# Fitting an antibody to a helix-turn-helix protein

A helix carrying both acidic and basic side chains, a strand tryptophan and neighboring loops with further acids make up the surface this antibody Fv covers. The target is a helix-turn-helix DNA binding domain protein from Caudoviricetes.

Target sequence: METTWTDDTPDNSTIGRTPAQIEALIDELKANPGKWAVYSEHVSRGAARQRVHSLKSSPSYADYPLIWRTKRTEPGNVHAPVQVLVCWAAE

Starting design: VH: EVQLVESGGGLVQPGGSLRLSCAASGFTISRYAMHWVRQAPGKGLEWVAGIRVPFGSTYYADSVKGRFTISADTSKNTAYLQMNSLRAEDTAVYYCAREEPKNYFGFAYWGQGTLVTVSS VL: DIQMTQSPSSLSASVGDRVTITCRASQDINKYLAWYQQKPGKAPKLLISWASKLQSGVPSRFSGSGSGTDFTLTISSLQPEDFATYYCQQDRSKLLTFGQGTKVEIK

Modelled complex:
């Protein structure tokens, strides 16, 4: 599946986002329903999956119709970083 | 179970101020966006202001920007509209409403409104 | 700002008639459009969100369609309780706007 990011993730390189950065991301996702954005990058699939678990229950995100996925940056390379992807549900 | 109750409307002179309250029950406003919508007598609906409580960000229609301030007090589960420099054209019934992002937006919950009359 | 223009401004109809109301946005709003019904002295009632998603408890004679800039609310068989004013509203933008309303009156 292609990940389409119509605007840059506000701060992919930092741990945690400010409320302003979270709101900006929410607005960009709402503007582009059904399109996937890179939220963050992690050293392993386990780390990425743990992040997705916490994001799904986060008060900042939990009430929006968001779908979360993980994707290895180099298919077939188990040592490649793993991305957390997010999408506003098109339904 | 979800209820919104507006209060604070009344008669006020031009140039005066008034604060409206929207008391919420059956849910916690801290997770939602809350809005004020007004309706002048015999006229249509006009969106006035919104607050995204989780982020503290506020948005205003041009007709009220600089004069009105929307706010929320999560400890009282209440949203407010501070209206300053009131004009005759601000005369309306003021409704508060909750935005429904998971229901693909729209306002499913409204209060019954509070009347603000601005006249000399 | 995104302007919402409803058509017609008013209409007269009989019980059982098929009623169609249109709403045009000044720019592409995807499906971020809601329809409301309002009776005199009452708060608006949400009928439809996401252009076509019927709200719980709303009779199936109400339906919505459209995307982009042109949207339609249809009442397939008008009932006595449907005489009201109807509003469309966009929330694609942070600055929300309503259409001017369509009054549906008894013929």
């Amino acid at each position: 599946m292609e990940t389409t990011w119509t605007d840059d993730t506000p701060d992919n390189s930092t741990i945690g986002r400010t409320p302003a950065q979270i709101e900006a991301l929410i607005d960009e996702l709402k503007a582009n329903p059904g399109k996937w954005a890179v939220y963050s990058e992690h050293v392993s699939r386990g780390a990425a999956r743990q992040r997705v678990h916490s994001l799904k229950s986060s008060p900042s995100y939990a009430d929006y119709p968001l779908i979360w996925r993980t994707k290895r940056t180099e298919p077939g390379n188990v040592h490649a970083p793993v991305q957390v992807l997010v999408c506003w549900a098109a339904e | 179970e979800v209820q919104l109750v507006e209060s604070g409307g009344g008669l006020v002179q031009p140039g005066g101020s008034l604060r409206l309250s929207c008391a919420a029950s059956g849910f916690t406003i801290s997770r939602y966006a809350m809005h004020w919508v007004r309706q002048a007598p015999g006229k249509g609906l006009e969106w006035v202001a919104g607050i995204r409580v989780p982020f503290g960000s506020t948005y205003y229609a041009d007709s009220v920007k600089g004069r009105f301030t929307i706010s929320a007090d999560t400890s009282k589960n209440t949203a407010y509209l501070q209206m300053n420099s009131l004009r005759a054209e601000d005369t309306a019934v003021y409704y508060c409403a909750r935005e429904e992002p998971k229901n693909y937006f729209g306002f499913a919950y409204w209060g019954q409104g509070t009347l603000v009359t601005v006249s000399s | 700002d995104i302007q919402m223009t409803q058509s017609p401004s008013s209409l007269s109809a009989s019980v059982g008639d098929r009623v169609t109301i249109t709403c045009r946005a000044s720019q592409d709003i995807n499906k971020y459009l809601a329809w409301y019904q309002q009776k005199p002295g009452k708060a608006p009632k949400l009928l439809i969100s996401w252009a076509s998603k019927l709200q719980s408890g709303v009779p199936s004679r109400f339906s919505g369609s459209g995307s982009g800039t042109d949207f339609t609310l249809t009442i397939s068989s008008l009932q006595p309780e449907d005489f009201a004013t109807y509003y469309c509203q966009q929330d694609r933008s942070k600055l929300l706007t309503f259409g001017q309303g369509t009054k549906v009156e008894i013929k």

Numbering is sequential along each chain. All structures and binding effects here are model predictions, and experiments might show otherwise.

In the starting design, heavy R52, S57 and Y59 converge on target E23, while heavy R52 and light K94 pair with target D27. Heavy F55 nestles among target P19, I22, E23 and Y64. Each variant is built from and compared with the reference, the best design so far.

## 1. Heavy Y104D, light Y32M

With heavy Y104D and light Y32M, predicted binding is about the same, so the reference stays. Heavy 104 and light W50 stop packing against target E91. The methionine touches target K30 and A31, but hydrogen bonds from light Y32 and D91 to K30 disappear. These contacts seem dispensable, or else the new packing compensates.

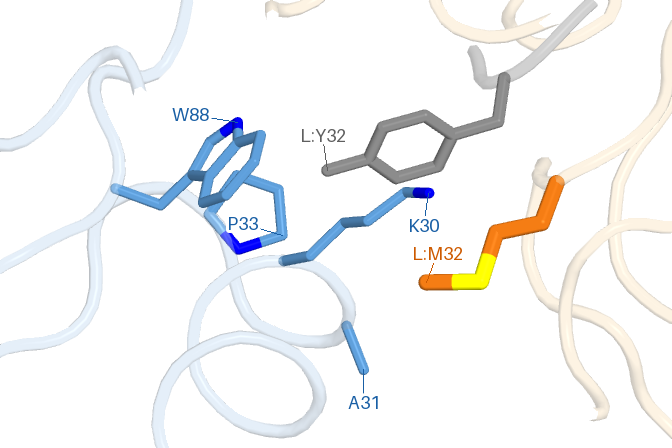
Light Y32M, with the old side chain gray, the new one orange, and target K30, A31, P33 and W88 blue. The close-ups each come from a single predicted structure, whose polar contacts are dashed; the text goes by what most predictions agree on, which may be fewer bonds.

## 2. Heavy R31L and R52Q

Heavy R31L with R52Q is expected to reduce affinity sharply. The arginines form salt bridges, R31 to target D63 and R52 to target E23 and D27. The variant cannot be placed reliably, plausibly because neutral side chains leave those acids short of positive partners.

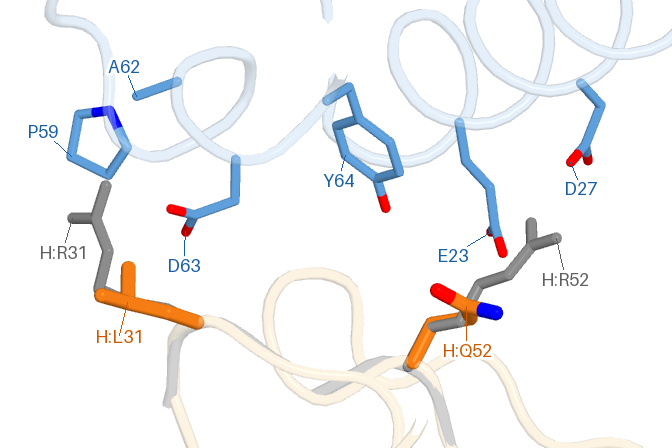
Heavy R52Q and R31L, overlaid on the reference pose near target E23, D27 and D63.

## 3. Heavy R31I, S57N and F105Y

Combining heavy R31I, S57N and F105Y is computed to be very unfavorable. Originally these positions meet target D63, E23 and the K30/W88 pair, respectively; their new contacts are uncertain. Isoleucine cannot form a salt bridge, but any of the mutations could contribute.

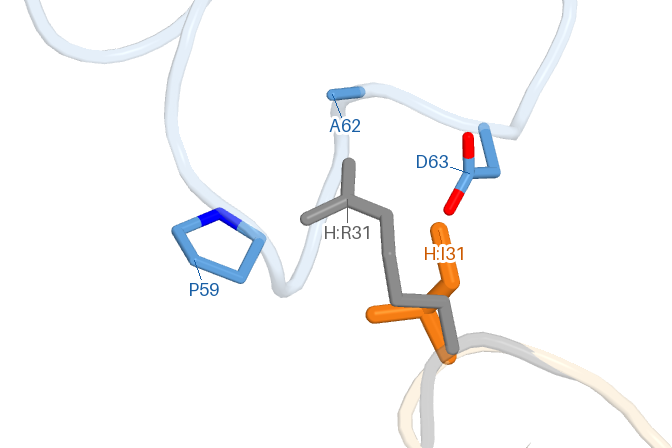
Heavy R31I, superimposed on the reference pose beside target P59, A62 and D63.

## 4. Heavy R31Y, S57T and K102N

Heavy R31Y, S57T and K102N make predicted binding much weaker, with no dependable pose. In the reference, heavy K102 hydrogen-bonds to the target A62 backbone and lies against D63 and Y64. Removing both positive charges near target D63 may be costly, and branched threonine could disturb the hydrogen bond to E23.

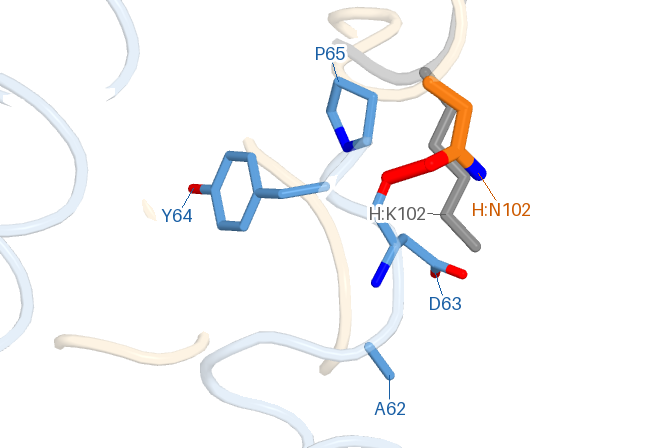
Heavy K102N beside target A62, D63, Y64 and P65.

## 5. Heavy S57I and Y104F, light Y32V

The variant with heavy S57I, heavy Y104F and light Y32V is expected to be a far weaker binder. Its placement is unresolved. Since variant 1 tolerates replacing both tyrosines, suspicion falls on the isoleucine, which cannot reproduce serine's hydrogen bond to target E23.

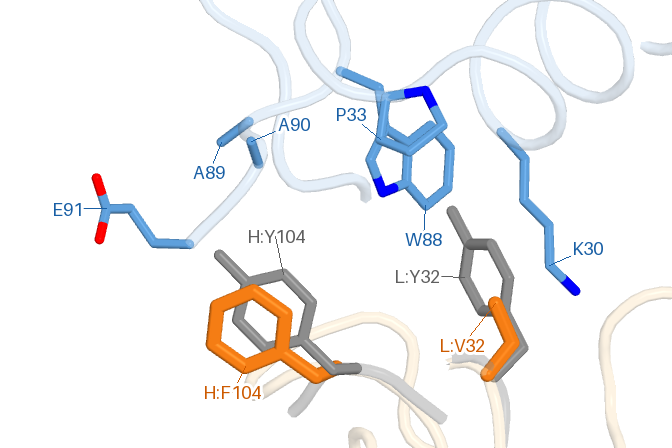
Heavy Y104F and light Y32V, overlaid on the reference pose near target K30, W88 and E91.

## 6. Heavy T28S, K102R and F105Y

Together, heavy T28S, K102R and F105Y are computed to be roughly neutral and are not kept. Heavy 28 remains off the interface. Arginine preserves the charge and the bond to the target A62 backbone, adding one to Y64, while tyrosine still rests on target K30 and W88. Light W50 loses its packing on target E91. This tolerance suggests F105Y is not the main problem in variant 3.

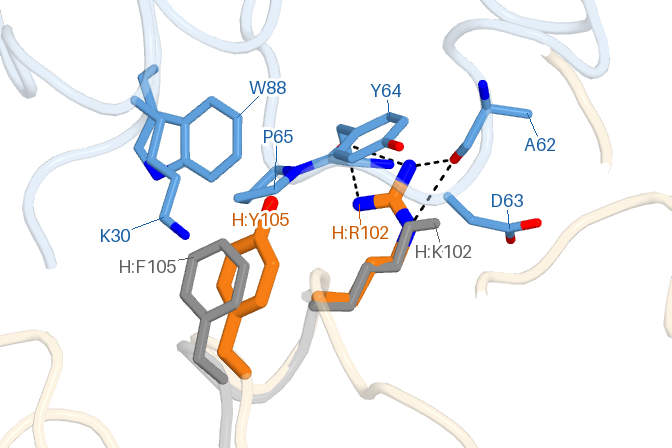
Heavy K102R and F105Y with target K30, A62, D63, Y64 and W88.

## 7. Heavy S57A and F105P, light K94R

Heavy S57A and F105P plus light K94R are expected to reduce affinity greatly. No trustworthy pose emerges. Arginine could retain the salt bridge to target D27, so the likelier costs are losing the hydroxyl that binds target E23 and the aromatic ring against K30 and W88.

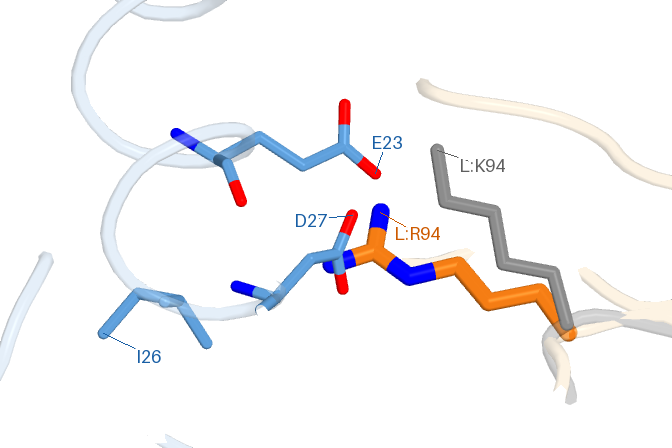
Light K94R, placed on the reference pose beside target E23, I26 and D27.

## 8. Light Y32D and D91W

Light Y32D and D91W leave predicted binding essentially unchanged, and the reference stands. Aspartate only grazes target K30, where tyrosine packs and hydrogen-bonds. Light 91 keeps its bond to K30, presumably because it uses the backbone, which tryptophan also supplies.

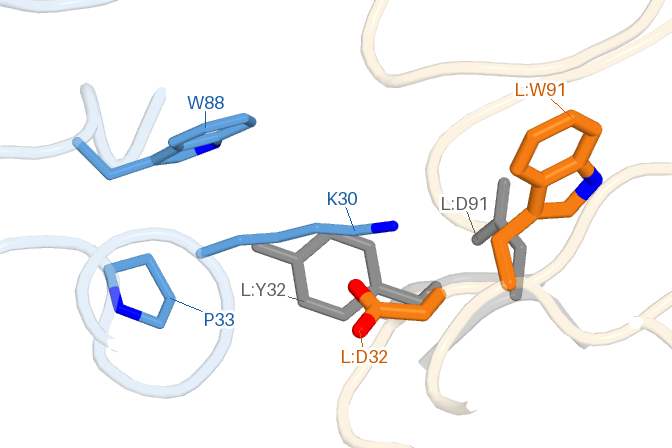
Light Y32D and D91W near target K30, P33 and W88.

## 9. Heavy S57K, light Y32W

Pairing heavy S57K with light Y32W is computed to be unfavorable. The original residues hydrogen-bond to target E23 and K30, and the new arrangement is unclear. Lysine would complement E23 in charge, but it may be too long, or the tryptophan too bulky.

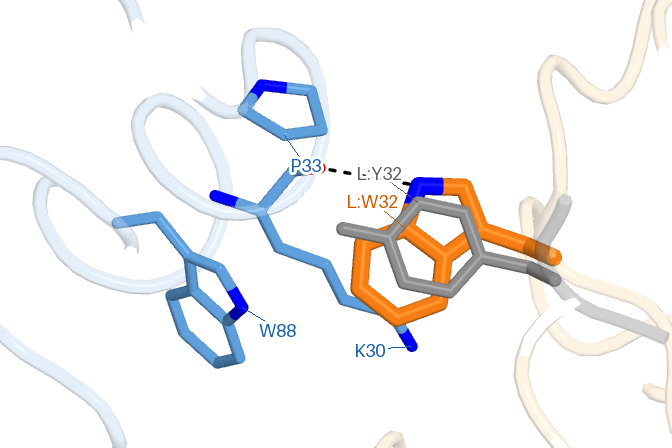
Light Y32W beside target K30, P33 and W88.

## 10. Heavy S30N and V53L, light N30K

With heavy S30N, heavy V53L and light N30K, predicted binding is far weaker and the pose is uncertain. Neither heavy residue steadily touches the target in the reference, and light N30 only brushes target P33. The contacts do not explain this result.

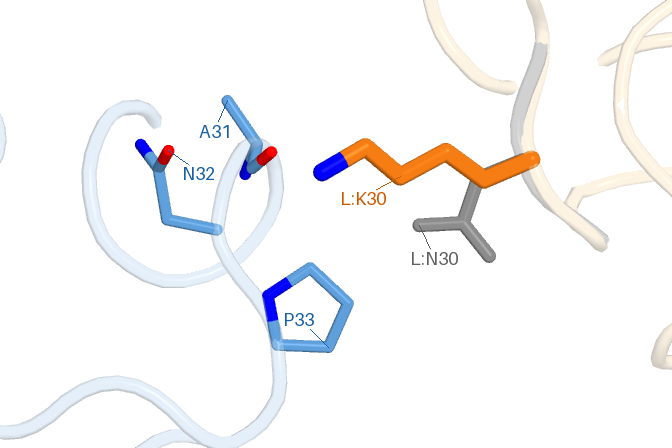
Light N30K, overlaid on the reference pose near target A31, N32 and P33.

## 11. Heavy F55W, Y104Q and F105S

Heavy F55W, Y104Q and F105S are expected to give a weaker binder. Without a reliable pose, the cause is conjecture: tryptophan may crowd the site around target I22 and Y64, while serine gives up aromatic packing against target K30 and W88.

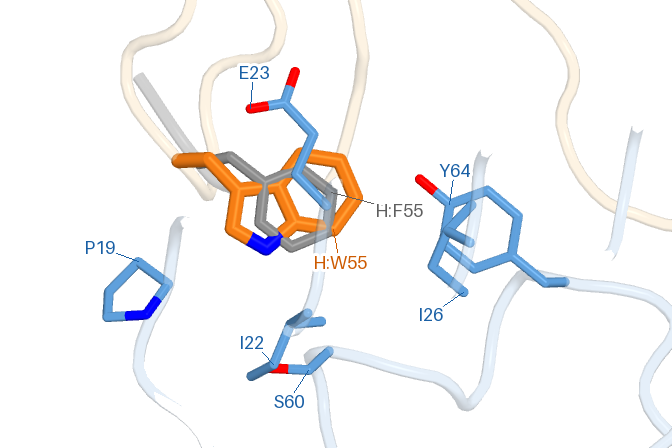
Heavy F55W among target P19, I22, E23, I26 and Y64.

## 12. Heavy R52F and S57E

The mutations heavy R52F and S57E are computed to be strongly unfavorable. They remove salt bridges to target E23 and D27 and put an acid where serine binds E23. Charge repulsion is a reasonable explanation, though the new geometry is unresolved.

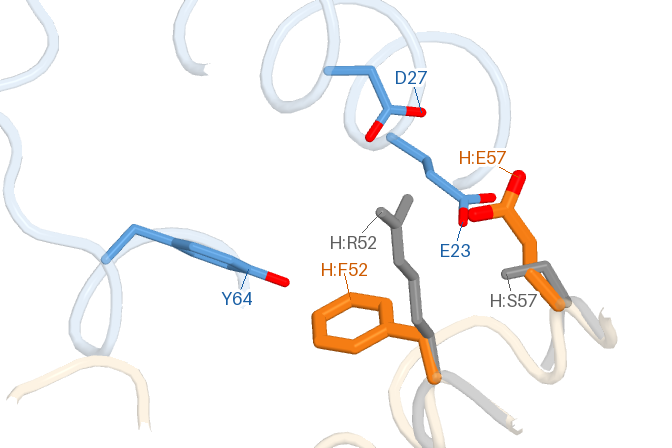
Heavy R52F and S57E, superimposed on the reference pose by target E23, D27 and Y64.

## 13. Heavy R31I, R52Y and Y104G

Introducing heavy R31I, R52Y and Y104G is expected to reduce affinity severely, and no clear binding mode emerges. Glycine removes the ring beside target E91, but the parallel with variant 2 points toward the lost arginine salt bridges.

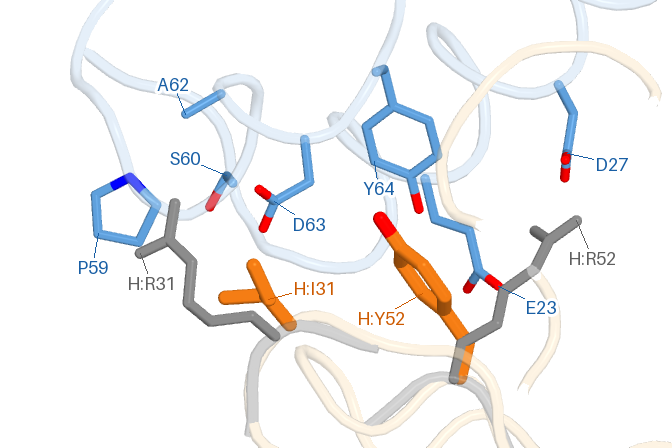
Heavy R31I and R52Y, placed on the reference pose near target E23, D27 and D63.

## 14. Heavy N103S, light K53R and R92L

Heavy N103S with light K53R and R92L is expected to enhance affinity, and this variant becomes the reference. Light R53 forms a salt bridge with target E91, where lysine has no lasting contact. Light 92 trades packing on target A31 for a backbone hydrogen bond to K30, and heavy 103 stays out of contact. Arginine's longer reach toward an acid may explain the gain, though no mutation is tested alone.

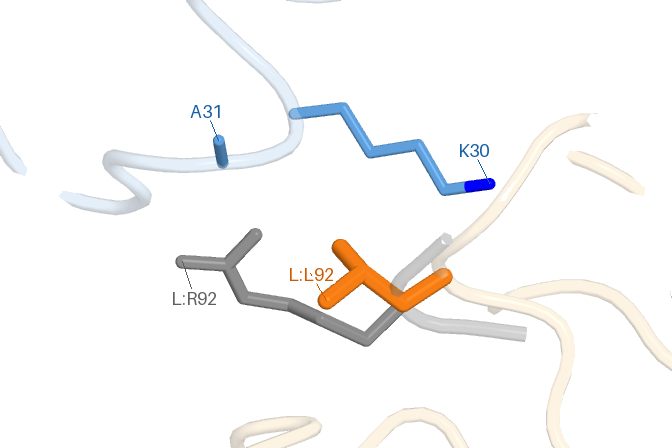
Light R92L beside target K30 and A31.

## 15. Light N30F and W50R

Adding light N30F and W50R leaves predicted binding about level, so neither is carried forward. Both positions go from glancing to closer contact: phenylalanine packs against target A31 and P33, and arginine pairs with target E91. However, heavy K102 loses its bond to target A62 and heavy Y104 its packing on E91, perhaps cancelling the gains.

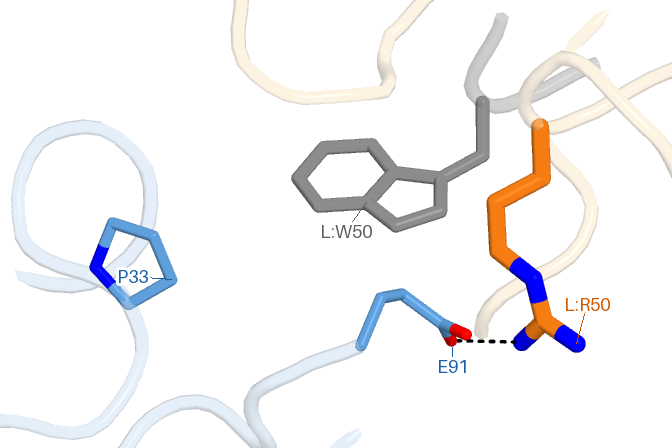
Light W50R with target P33 and E91.

## 16. Heavy P54R and Y104P

With heavy P54R and Y104P, predicted binding is much stronger, and both are kept. Where heavy P54 merely skims target P59, arginine hydrogen-bonds to its backbone and packs against P59 and S60. Heavy 104 lets go of target E91, while heavy F105 shifts from target K30 to P65. The arginine probably adds an anchor, and the new proline may reshape its loop, but their contributions cannot be separated.

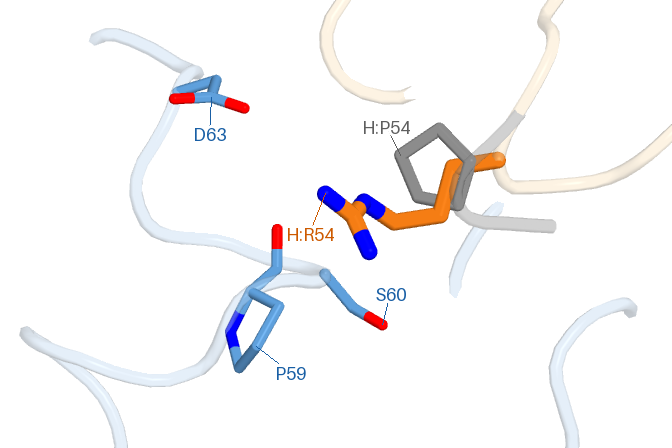
Heavy P54R beside target P59, S60 and D63.

## What this target wants

The best design is variant 16, expected to be a far stronger binder than the start, although its modelled interface is only moderately confident. It carries heavy P54R, N103S and Y104P with light K53R and R92L.

Final design: VH: EVQLVESGGGLVQPGGSLRLSCAASGFTISRYAMHWVRQAPGKGLEWVAGIRVRFGSTYYADSVKGRFTISADTSKNTAYLQMNSLRAEDTAVYYCAREEPKSPFGFAYWGQGTLVTVSS VL: DIQMTQSPSSLSASVGDRVTITCRASQDINKYLAWYQQKPGKAPKLLISWASRLQSGVPSRFSGSGSGTDFTLTISSLQPEDFATYYCQQDLSKLLTFGQGTKVEIK

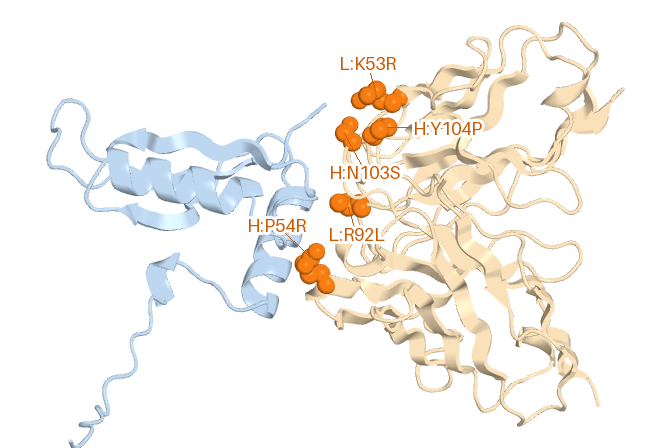
The final complex, with the target pale blue, the binder pale orange and side chains that differ from the start as orange spheres.

The predictions favor positive side chains facing the target's acids: heavy R31 at D63, heavy R52 at E23 and D27, light K94 at D27 and light R53 at E91. The best design also pairs heavy E99 with target K30. Along the target loop from P59 to Y64, long hydrogen-bond donors appear to suit the backbone, with arginine at heavy 54 and lysine or arginine at heavy 102.

They also favor keeping the hydroxyls of heavy S57 and Y59 beside target E23, phenylalanine at heavy 55 against the helix, and phenylalanine or tyrosine at heavy 105 against target W88. Heavy 104, light 32 and light 91 look more permissive.

The mutations to avoid are those that neutralize heavy R31 or R52, replace the small heavy S57, or strip the aromatic ring from heavy 105. Each appears only alongside other mutations, but predicted binding is weaker every time.